Antibody variants against a bacterial plasmid stabilization system protein

The surface this antibody Fv covers on its target, a bacterial plasmid stabilization system protein, includes a strand near the amino terminus, the loop and helix that follow, and neighbouring strands. It mixes aromatic and aliphatic side chains with many charged ones.

Target sequence: MYKRFYSLFSKDDLEKLEERERRQTILKIRQLTFPFPDSLNIKKMSGKSDLYRMKTGKIRVLFYIDHELKRIIIRKIGFRKDVYRKLKN

Starting antibody: VH: QVQLVQSGAEVKKPGASVKVSCKASGYTFTFADINWVRQATGQGLEWMGWMDPGIGDTGYAQKFQGRVTMTRNTSISTAYMELSSLRSEDTAVYYCARQILLDVDNLGDATGVWGQGTTVTVSS VL: QSVLTQPPSVSAAPGQKVTISCSGSSSILGKNSVYWYQQLPGTAPKLLIYSNSYRASGIPDRFSGSKSGTSATLGITGLQTGDEADYYCGTYDENSPQIAVFGGGTKLTVL

In silico complex, binder last:
Amino acid sequence: MYKRFYSLFSKDDLEKLEERERRQTILKIRQLTFPFPDSLNIKKMSGKSDLYRMKTGKIRVLFYIDHELKRIIIRKIGFRKDVYRKLKN
Amino acid sequence: QVQLVQSGAEVKKPGASVKVSCKASGYTFTFADINWVRQATGQGLEWMGWMDPGIGDTGYAQKFQGRVTMTRNTSISTAYMELSSLRSEDTAVYYCARQILLDVDNLGDATGVWGQGTTVTVSS
Amino acid sequence: QSVLTQPPSVSAAPGQKVTISCSGSSSILGKNSVYWYQQLPGTAPKLLIYSNSYRASGIPDRFSGSKSGTSATLGITGLQTGDEADYYCGTYDENSPQIAVFGGGTKLTVL
Repeated sequence: MYKRFYSLFSKDDLEKLEERERRQTILKIRQLTFPFPDSLNIKKMSGKSDLYRMKTGKIRVLFYIDHELKRIIIRKIGFRKDVYRKLKN
Repeated sequence: QVQLVQSGAEVKKPGASVKVSCKASGYTFTFADINWVRQATGQGLEWMGWMDPGIGDTGYAQKFQGRVTMTRNTSISTAYMELSSLRSEDTAVYYCARQILLDVDNLGDATGVWGQGTTVTVSS
Repeated sequence: QSVLTQPPSVSAAPGQKVTISCSGSSSILGKNSVYWYQQLPGTAPKLLIYSNSYRASGIPDRFSGSKSGTSATLGITGLQTGDEADYYCGTYDENSPQIAVFGGGTKLTVL
């Protein structure tokens, strides 16, 4: 069973969401595991590091998956343009 | 378990550079940011910057912009902080710290990891 | 002058309570979460409280955090001699020029 972690900054991102979006995002994060459930809207991002994006409404959740330690690390949460800003840099 | 082991103490002259290493073990190095923090004797903590070892991105505090470079070698799970144009005011203990990871299912099981610190002394 | 202001020292007897304050501007503390760190003498800092009020792993519930407006507070009850340390508040804002800041620190003495 894959264990899920927030990075510190992604936890703060989550807390900044409006209440309804925060609650819905938390519910989706608690379903996040590997293999990925069919009910989750997940896409692999390009790159070397197993980076993925889960979509829930207007919110994007970027996460890494560590298959060796069976961990999922949530790195960024927010609206589309806010989430992808770090990737361009 | 999770460890960050830093390079040993350094003595430098003004104008030189120093490069401190921080070797990670017990987790996948590329999946958590490394932060660098320094502390002069009898002083408080001063944040220097972060580095994302997955993609190599960095963010530096304005005070250090232009003098600090944070890098990594992912094949040996090691982060580096290089500070140039050293002054006596740069004499401090330099820490690397892995950004805390917060267990989604138990927020009280948050773990943070700091290196042991590297003393850098700048004297003429 | 620190962006986050802490008293330089506080003291109390074993078994008593203390609070340590952290004050800042509305653009810093009103906007961002507060973190608290403990630094025992001769050691690296250790995270106590994150996101205003959550305890880090292994931190007993006699440590508590809160934030109201431009002020944050670390509370320690049931003081022990082993709590004698320096305590720092900190904030993070990736959009600020400093990105992250610490308060000046508070020395806790247990008499």

All structures here, and all verdicts on whether binding rises, falls or holds, are computed rather than measured. The prefixes H: and L: mark the antibody's heavy and light chains, and target residues have no prefix. Numbering runs sequentially along each chain. Each step edits the reference, meaning the best design so far, and only an improvement replaces it.

Step 1. H:Leu102, in the third heavy-chain loop, forms a backbone hydrogen bond with Tyr6 and rests against Tyr6 and Lys11. Is arginine in its place a gain-of-affinity substitution?

Prediction: No, it reduces affinity. The complex cannot be modelled reliably, so the new contacts are unknown. A positive charge beside Lys11 is a plausible liability.

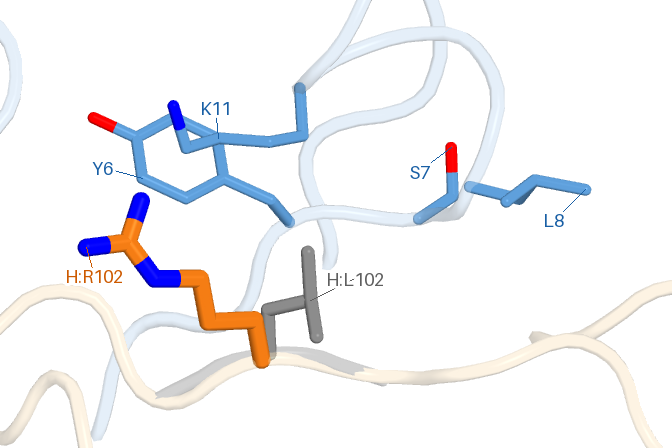
Arginine in place of H:Leu102 near Tyr6, Leu8 and Lys11, with the old side chain gray, the new one orange and target residues blue. Throughout, dashed lines are the polar contacts of just the one model drawn; the text counts only contacts that most of the models share.

Step 2. H:Gln99 lies against Leu8 and Phe9. What is the call on leucine in its place: keep, cut, or indifferent?

Prediction: Cut; binding worsens. No dependable structure emerges. Despite its nonpolar neighbours, this position may need a polar tip.

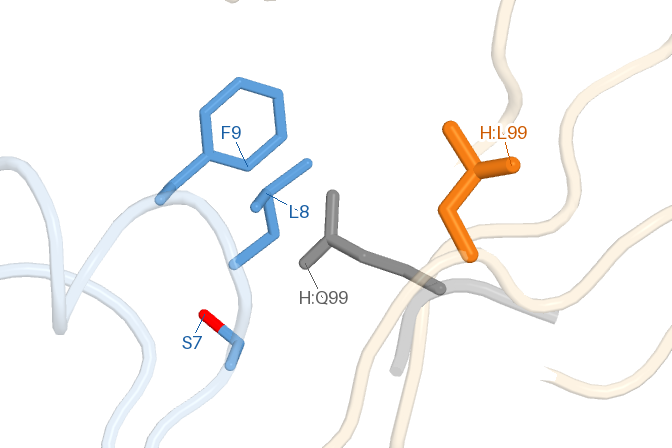
Leucine in place of H:Gln99, with Ser7, Leu8 and Phe9.

Step 3. Suppose the budget covers only variants that improve binding. Does phenylalanine in place of H:Leu101, which touches Phe5 and Ile73, qualify?

Prediction: It doesn't; binding is flat. The ring meets the same residues, suggesting that either hydrophobic side chain serves this patch. Leucine stays.

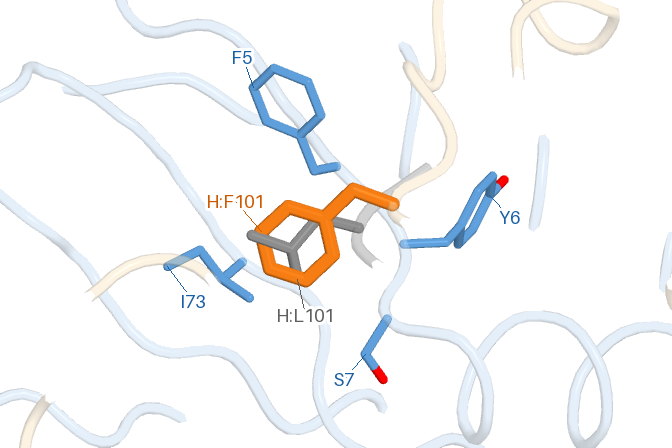
Phenylalanine in place of H:Leu101, with Phe5 and Ile73.

Step 4. H:Phe31 sits against Tyr64, Ile65, Asp66 and Ile73, L:Ser33 grazes Asp12, and L:Tyr35 touches Leu8 and hydrogen-bonds to Asp12. Does affinity rise with methionine in place of H:Phe31, arginine in place of L:Ser33 and glutamate in place of L:Tyr35?

Prediction: No, affinity is essentially unchanged. Methionine preserves the packing, and arginine forms salt bridges with Asp12 and Glu15. Glutamate still touches Leu8 but loses the hydrogen bond, while H:Gln99 leaves Leu8 and Phe9. Gains and losses may cancel.

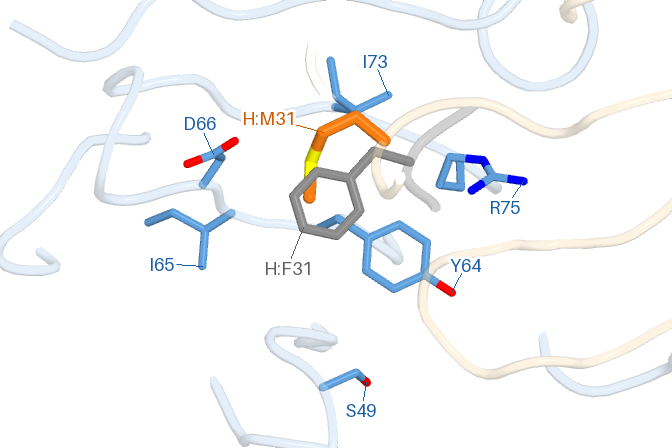
Methionine in place of H:Phe31, with Tyr64, Ile65, Asp66 and Ile73.

Step 5. H:Asp103 makes a salt bridge with Lys3 and leans on Phe5. Is isoleucine in its place a keep, a cut, or indifferent?

Prediction: Cut; binding worsens. The bound arrangement is too uncertain to read, but isoleucine cannot pair with the lysine's charge, which may account for the drop.

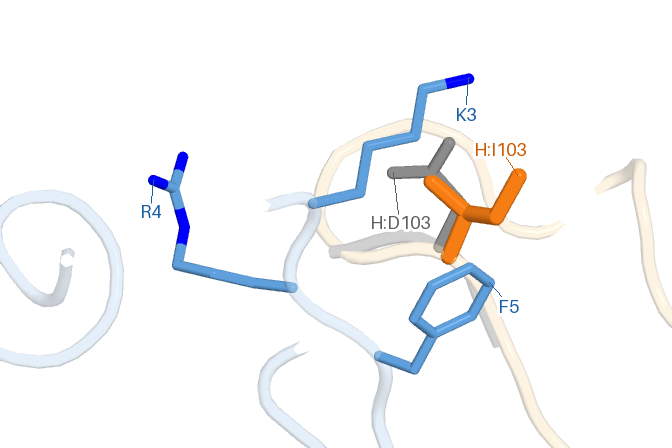
Isoleucine in place of H:Asp103, with Lys3, Arg4 and Phe5.

Step 6. H:Asp52, in the second heavy-chain loop, forms a salt bridge with Arg75. Does asparagine in its place qualify as an improvement?

Prediction: It qualifies; binding goes up. The neutral amide only brushes Tyr64. Arg75 gains a salt bridge with H:Asp57 and loses one with H:Asp33, a reshuffle that does not clearly explain the gain. H:Asn52 joins the reference.

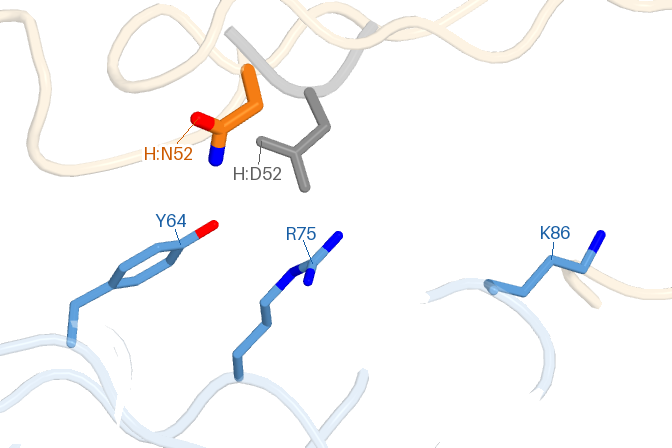
Asparagine in place of H:Asp52, with Tyr64, Arg75 and Lys86.

Step 7. H:Leu102 bonds to the backbone of Tyr6 and contacts Tyr6 and Lys11. Is isoleucine in its place a gain-of-affinity substitution?

Prediction: Yes, affinity improves greatly. Isoleucine retains those contacts and reaches Leu8, though H:Gln99 slips off that residue. A nonpolar side chain branched at its beta carbon may steady the extended backbone that pairs with the target strand. H:Ile102 is carried forward.

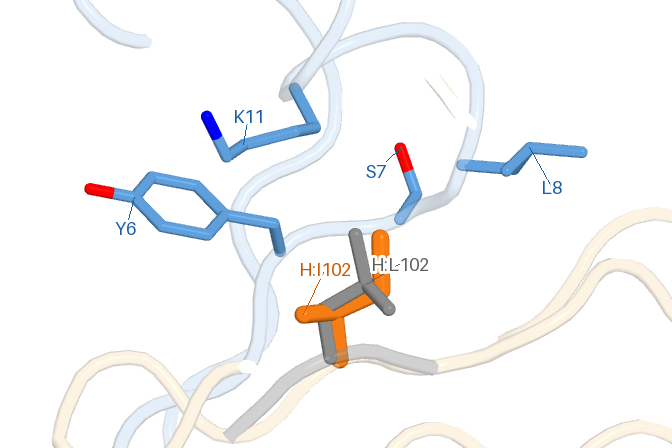
Isoleucine in place of H:Leu102, with Tyr6, Leu8 and Lys11.

Step 8. L:Ile99, in the third light-chain loop, has no consistent contact with the target. What is the call on tyrosine in its place: keep, cut, or indifferent?

Prediction: Keep; binding improves. The larger ring reaches Leu8 and Phe9. H:Gln99 returns to Leu8 and L:Glu94 meets Phe9, although H:Asp57 loses its bridge to Arg75. Fuller coverage of this hydrophobic patch probably helps. L:Tyr99 enters the reference.

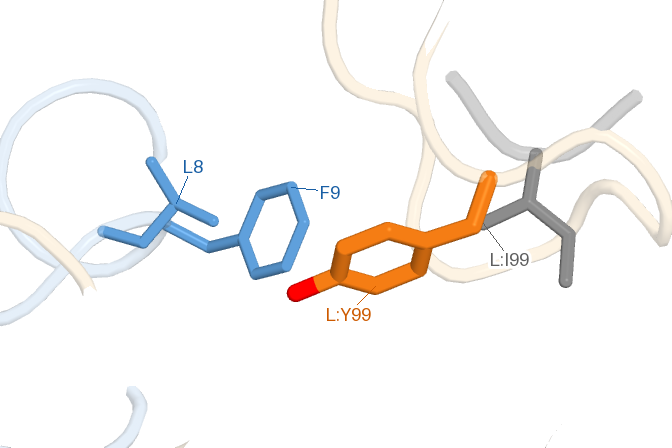
Tyrosine in place of L:Ile99, with Leu8 and Phe9 and the old binder overlaid on the new pose.

Step 9. L:Glu94 touches Phe9 and forms a salt bridge with Lys76, but sits near the like-charged Asp13. With room only for improvements, does isoleucine in its place qualify?

Prediction: It doesn't; binding goes down. Isoleucine keeps only the Phe9 contact. L:Tyr35 gains a hydrogen bond to Asp12, while L:Tyr99 loses Leu8. The salt bridge seems worth more than relief from Asp13.

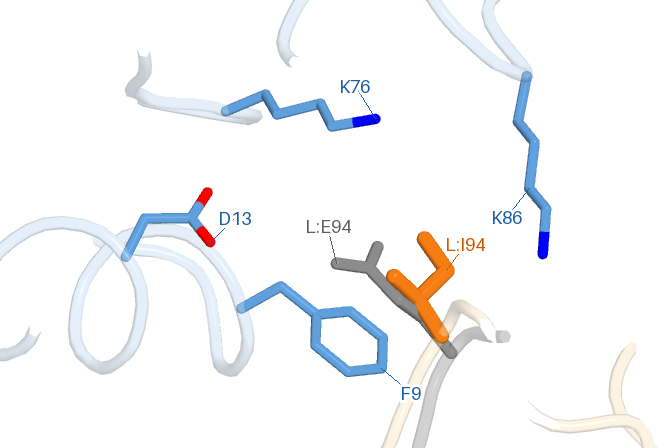
Isoleucine in place of L:Glu94, with Phe9, Asp13 and Lys76.

Step 10. Is leucine in place of L:Glu94, the same partner of Phe9 and Lys76, a gain-of-affinity substitution?

Prediction: No, it reduces affinity. Leucine also touches Phe9, and L:Tyr35 again bonds to Asp12, but H:Thr28, H:Gln99 and L:Tyr92 lose packing. Similar results from two nonpolar shapes point to the missing charge.

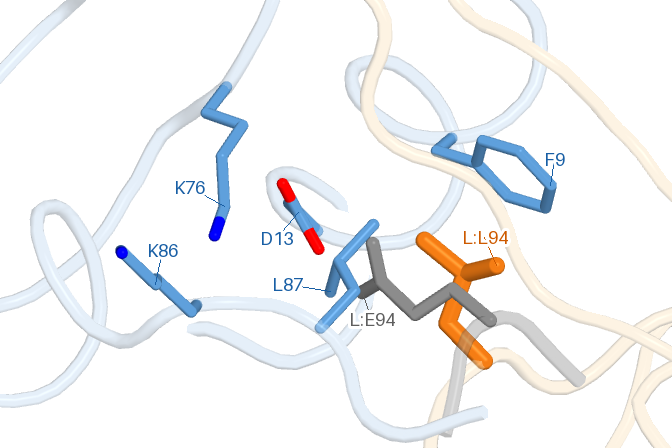
Leucine in place of L:Glu94, with Phe9, Asp13 and Lys76.

Step 11. H:Val104 bonds to the backbone of Arg4 and nestles among Arg4, Phe5, Tyr6 and Ile29. Is aspartate in its place a keep, a cut, or indifferent?

Prediction: Cut; binding worsens sharply. Aspartate holds the backbone bond and adds a salt bridge with Arg4, yet loses Phe5 and Ile29. H:Leu101, H:Ile102 and H:Leu107 also lose packing on Phe5 or Tyr6. The bridge apparently cannot repay the cost of putting charge in a largely nonpolar site.

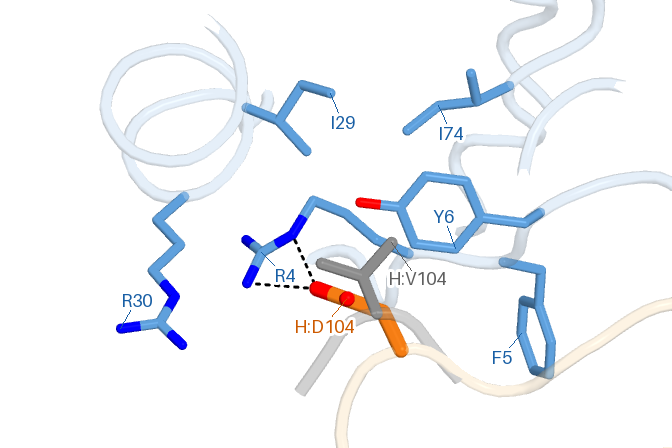
Aspartate in place of H:Val104, with Arg4, Phe5, Tyr6 and Ile29.

Step 12. Does isoleucine in place of H:Val104, amid those same target residues, qualify as an improvement?

Prediction: It doesn't; binding goes down. All of valine's contacts persist, while H:Asp109 gains a bridge to Lys3 and L:Tyr54 meets Lys11. The contacts do not explain the decline, though the extra carbon may crowd the site.

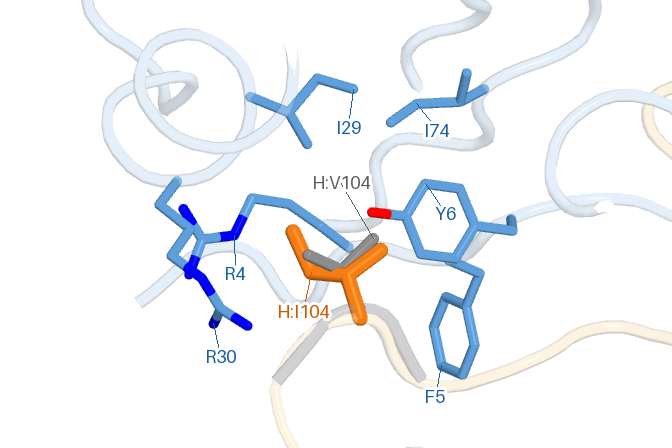
Isoleucine in place of H:Val104, with Arg4, Phe5, Tyr6 and Ile29.

Step 13. H:Gly54 and H:Ile55 make no lasting target contact, and H:Gln99 touches Leu8. Does affinity rise with tyrosine in place of H:Gly54, aspartate in place of H:Ile55 and glutamate in place of H:Gln99?

Prediction: Yes, affinity improves. Tyrosine lies against Ser49 and Tyr64 and hydrogen-bonds to the Ser49 backbone, while aspartate finds no steady partner. Glutamate stays on Leu8, bonds to its backbone and bridges to Arg75. H:Phe31 also gains Asp50, and L:Tyr54 gains Lys11. Added packing and charge pairing may both contribute, but no edit can be credited alone. All three join the reference.

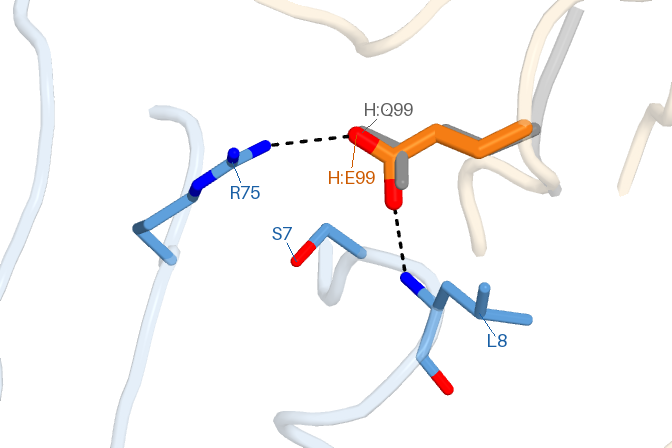
Glutamate in place of H:Gln99, with Ser7, Leu8 and Arg75.

Step 14. H:Ile100 touches Leu8, H:Leu107 covers Tyr6 and Lys11, and L:Glu94 engages Phe9, Lys76 and Lys86. Take threonine in place of H:Ile100, arginine in place of H:Leu107 and methionine in place of L:Glu94: keep, cut, or indifferent?

Prediction: Cut; binding worsens. Threonine keeps Leu8 and bonds to its backbone, but arginine has no stable contact and methionine retains only Phe9. The salt bridges of H:Glu99 and H:Asp103 also vanish. Lost packing and lost charge pairs probably share the blame.

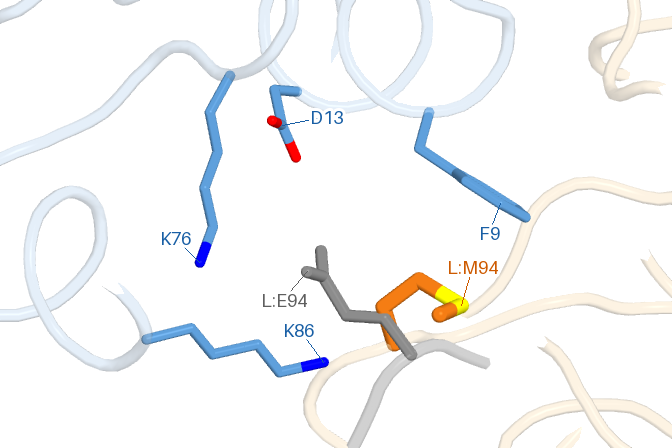
Methionine in place of L:Glu94, with Phe9, Asp13, Lys76 and Lys86.

Step 15. L:Lys31, in the first light-chain loop, has no regular target partner. On a budget reserved for better binding, does tyrosine in its place qualify?

Prediction: It doesn't; binding is flat. A backbone hydrogen bond to Lys16 appears but seems to add little. Lysine stays.

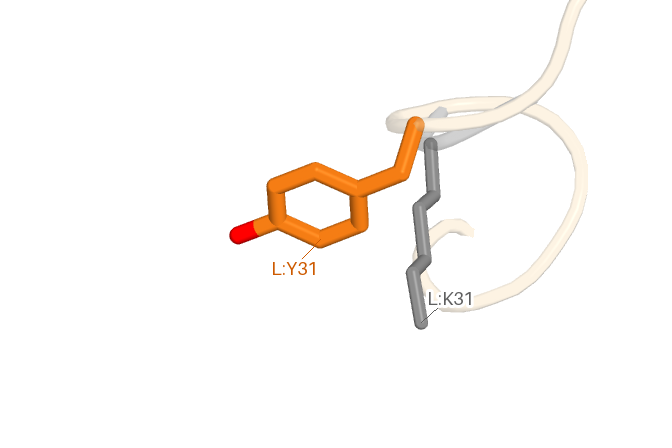
Tyrosine in place of L:Lys31, with no target residue near enough to draw.

Step 16. H:Thr28 touches and hydrogen-bonds to Asp66, H:Ile102 contacts Tyr6 and Lys11, and L:Asp93 skims Phe9. Is affinity gained with leucine in place of H:Thr28, threonine in place of H:Ile102 and tryptophan in place of L:Asp93?

Prediction: No, affinity falls steeply. Leucine loses the hydrogen bond, threonine keeps Tyr6 but loses Lys11, and tryptophan still hardly reaches Phe9. L:Gln98 gains Phe9, while H:Phe31, L:Tyr35 and L:Tyr54 shed contacts. Threonine may be too small and polar despite its branching, but its effect is not isolated.

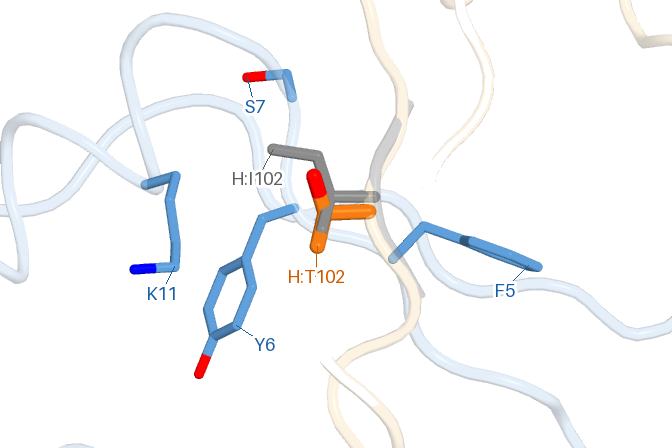
Threonine in place of H:Ile102, with Tyr6 and Lys11.

Step 17. H:Asp33 bridges to Arg75, H:Ile102 rests on Tyr6 and Lys11, and L:Ser33 hydrogen-bonds to Asp12. Take glutamate in place of H:Asp33, glutamine in place of H:Ile102 and histidine in place of L:Ser33: keep, cut, or indifferent?

Prediction: Cut; binding worsens. Glutamate preserves the bridge, and histidine touches Asp12 and bonds to Glu15. Glutamine keeps the backbone bond but loses packing against Tyr6. H:Leu107 and L:Tyr54 leave Lys11, and L:Glu94 loses its bond to Lys86. Thinner packing is a possible cause, though the edits cannot be separated.

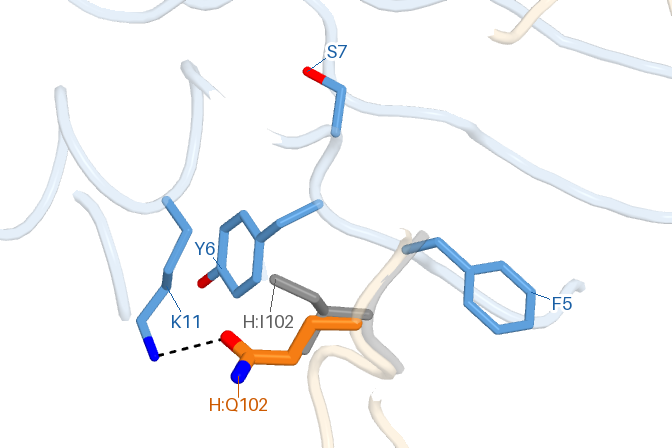
Glutamine in place of H:Ile102, with Tyr6 and Lys11.

Step 18. H:Ile100 leans on Leu8. If only improvements are funded, does proline in its place qualify?

Prediction: It doesn't; binding goes down. Proline touches Leu8 and gains a backbone hydrogen bond to it, but L:Tyr99 loses Leu8 and L:Tyr54 loses Lys11. The rigid ring may shift how the light chain sits.

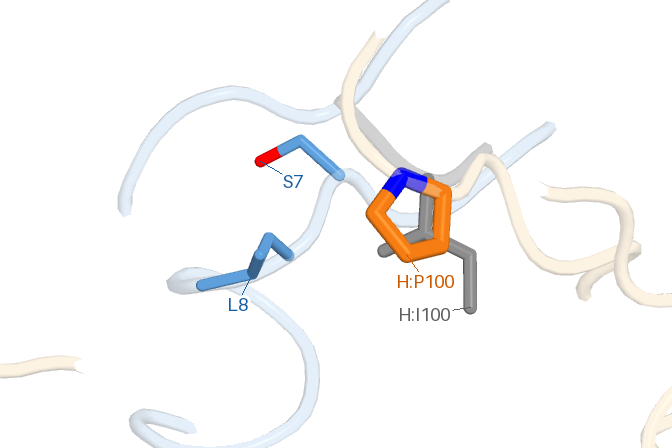
Proline in place of H:Ile100, with Ser7 and Leu8.

The best design is the reference set in step 13, predicted to bind far better than the start, with a confidently modelled interface. It carries H:Asn52, H:Tyr54, H:Asp55, H:Glu99, H:Ile102 and L:Tyr99.

Final antibody: VH: QVQLVQSGAEVKKPGASVKVSCKASGYTFTFADINWVRQATGQGLEWMGWMNPYDGDTGYAQKFQGRVTMTRNTSISTAYMELSSLRSEDTAVYYCAREILIDVDNLGDATGVWGQGTTVTVSS VL: QSVLTQPPSVSAAPGQKVTISCSGSSSILGKNSVYWYQQLPGTAPKLLIYSNSYRASGIPDRFSGSKSGTSATLGITGLQTGDEADYYCGTYDENSPQYAVFGGGTKLTVL

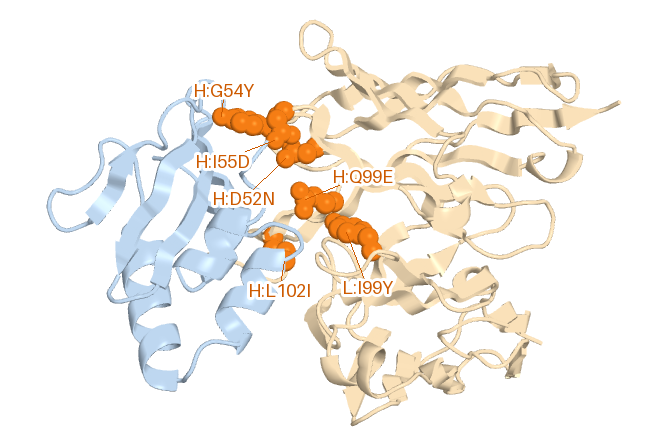
The whole final complex, with the target pale blue, the binder pale orange and side chains that differ from the start as orange spheres.

The predictions favor a third heavy-chain loop that pairs its backbone with Arg4 and Tyr6 and packs nonpolar side chains alongside. That means isoleucine at H:100 and H:102, valine at H:104, and leucine or phenylalanine at H:101, with H:Leu107 covering Tyr6 and Lys11. They also favor tyrosine at L:99 over Leu8 and Phe9, and the best model places H:Phe31 and H:Tyr54 against Tyr64.

Around this core, the favored design meets basic target residues with acids: H:Asp103 at Lys3, H:Asp105 at Arg4 and Arg30, L:Glu94 at Lys76, and H:Asp33 and H:Glu99 at Arg75. At H:52, however, neutral asparagine is preferred to aspartate. The predictions argue against arginine at H:102, aspartate or extra bulk at H:104, proline at H:100, and nonpolar replacements at H:99, H:103 and L:94.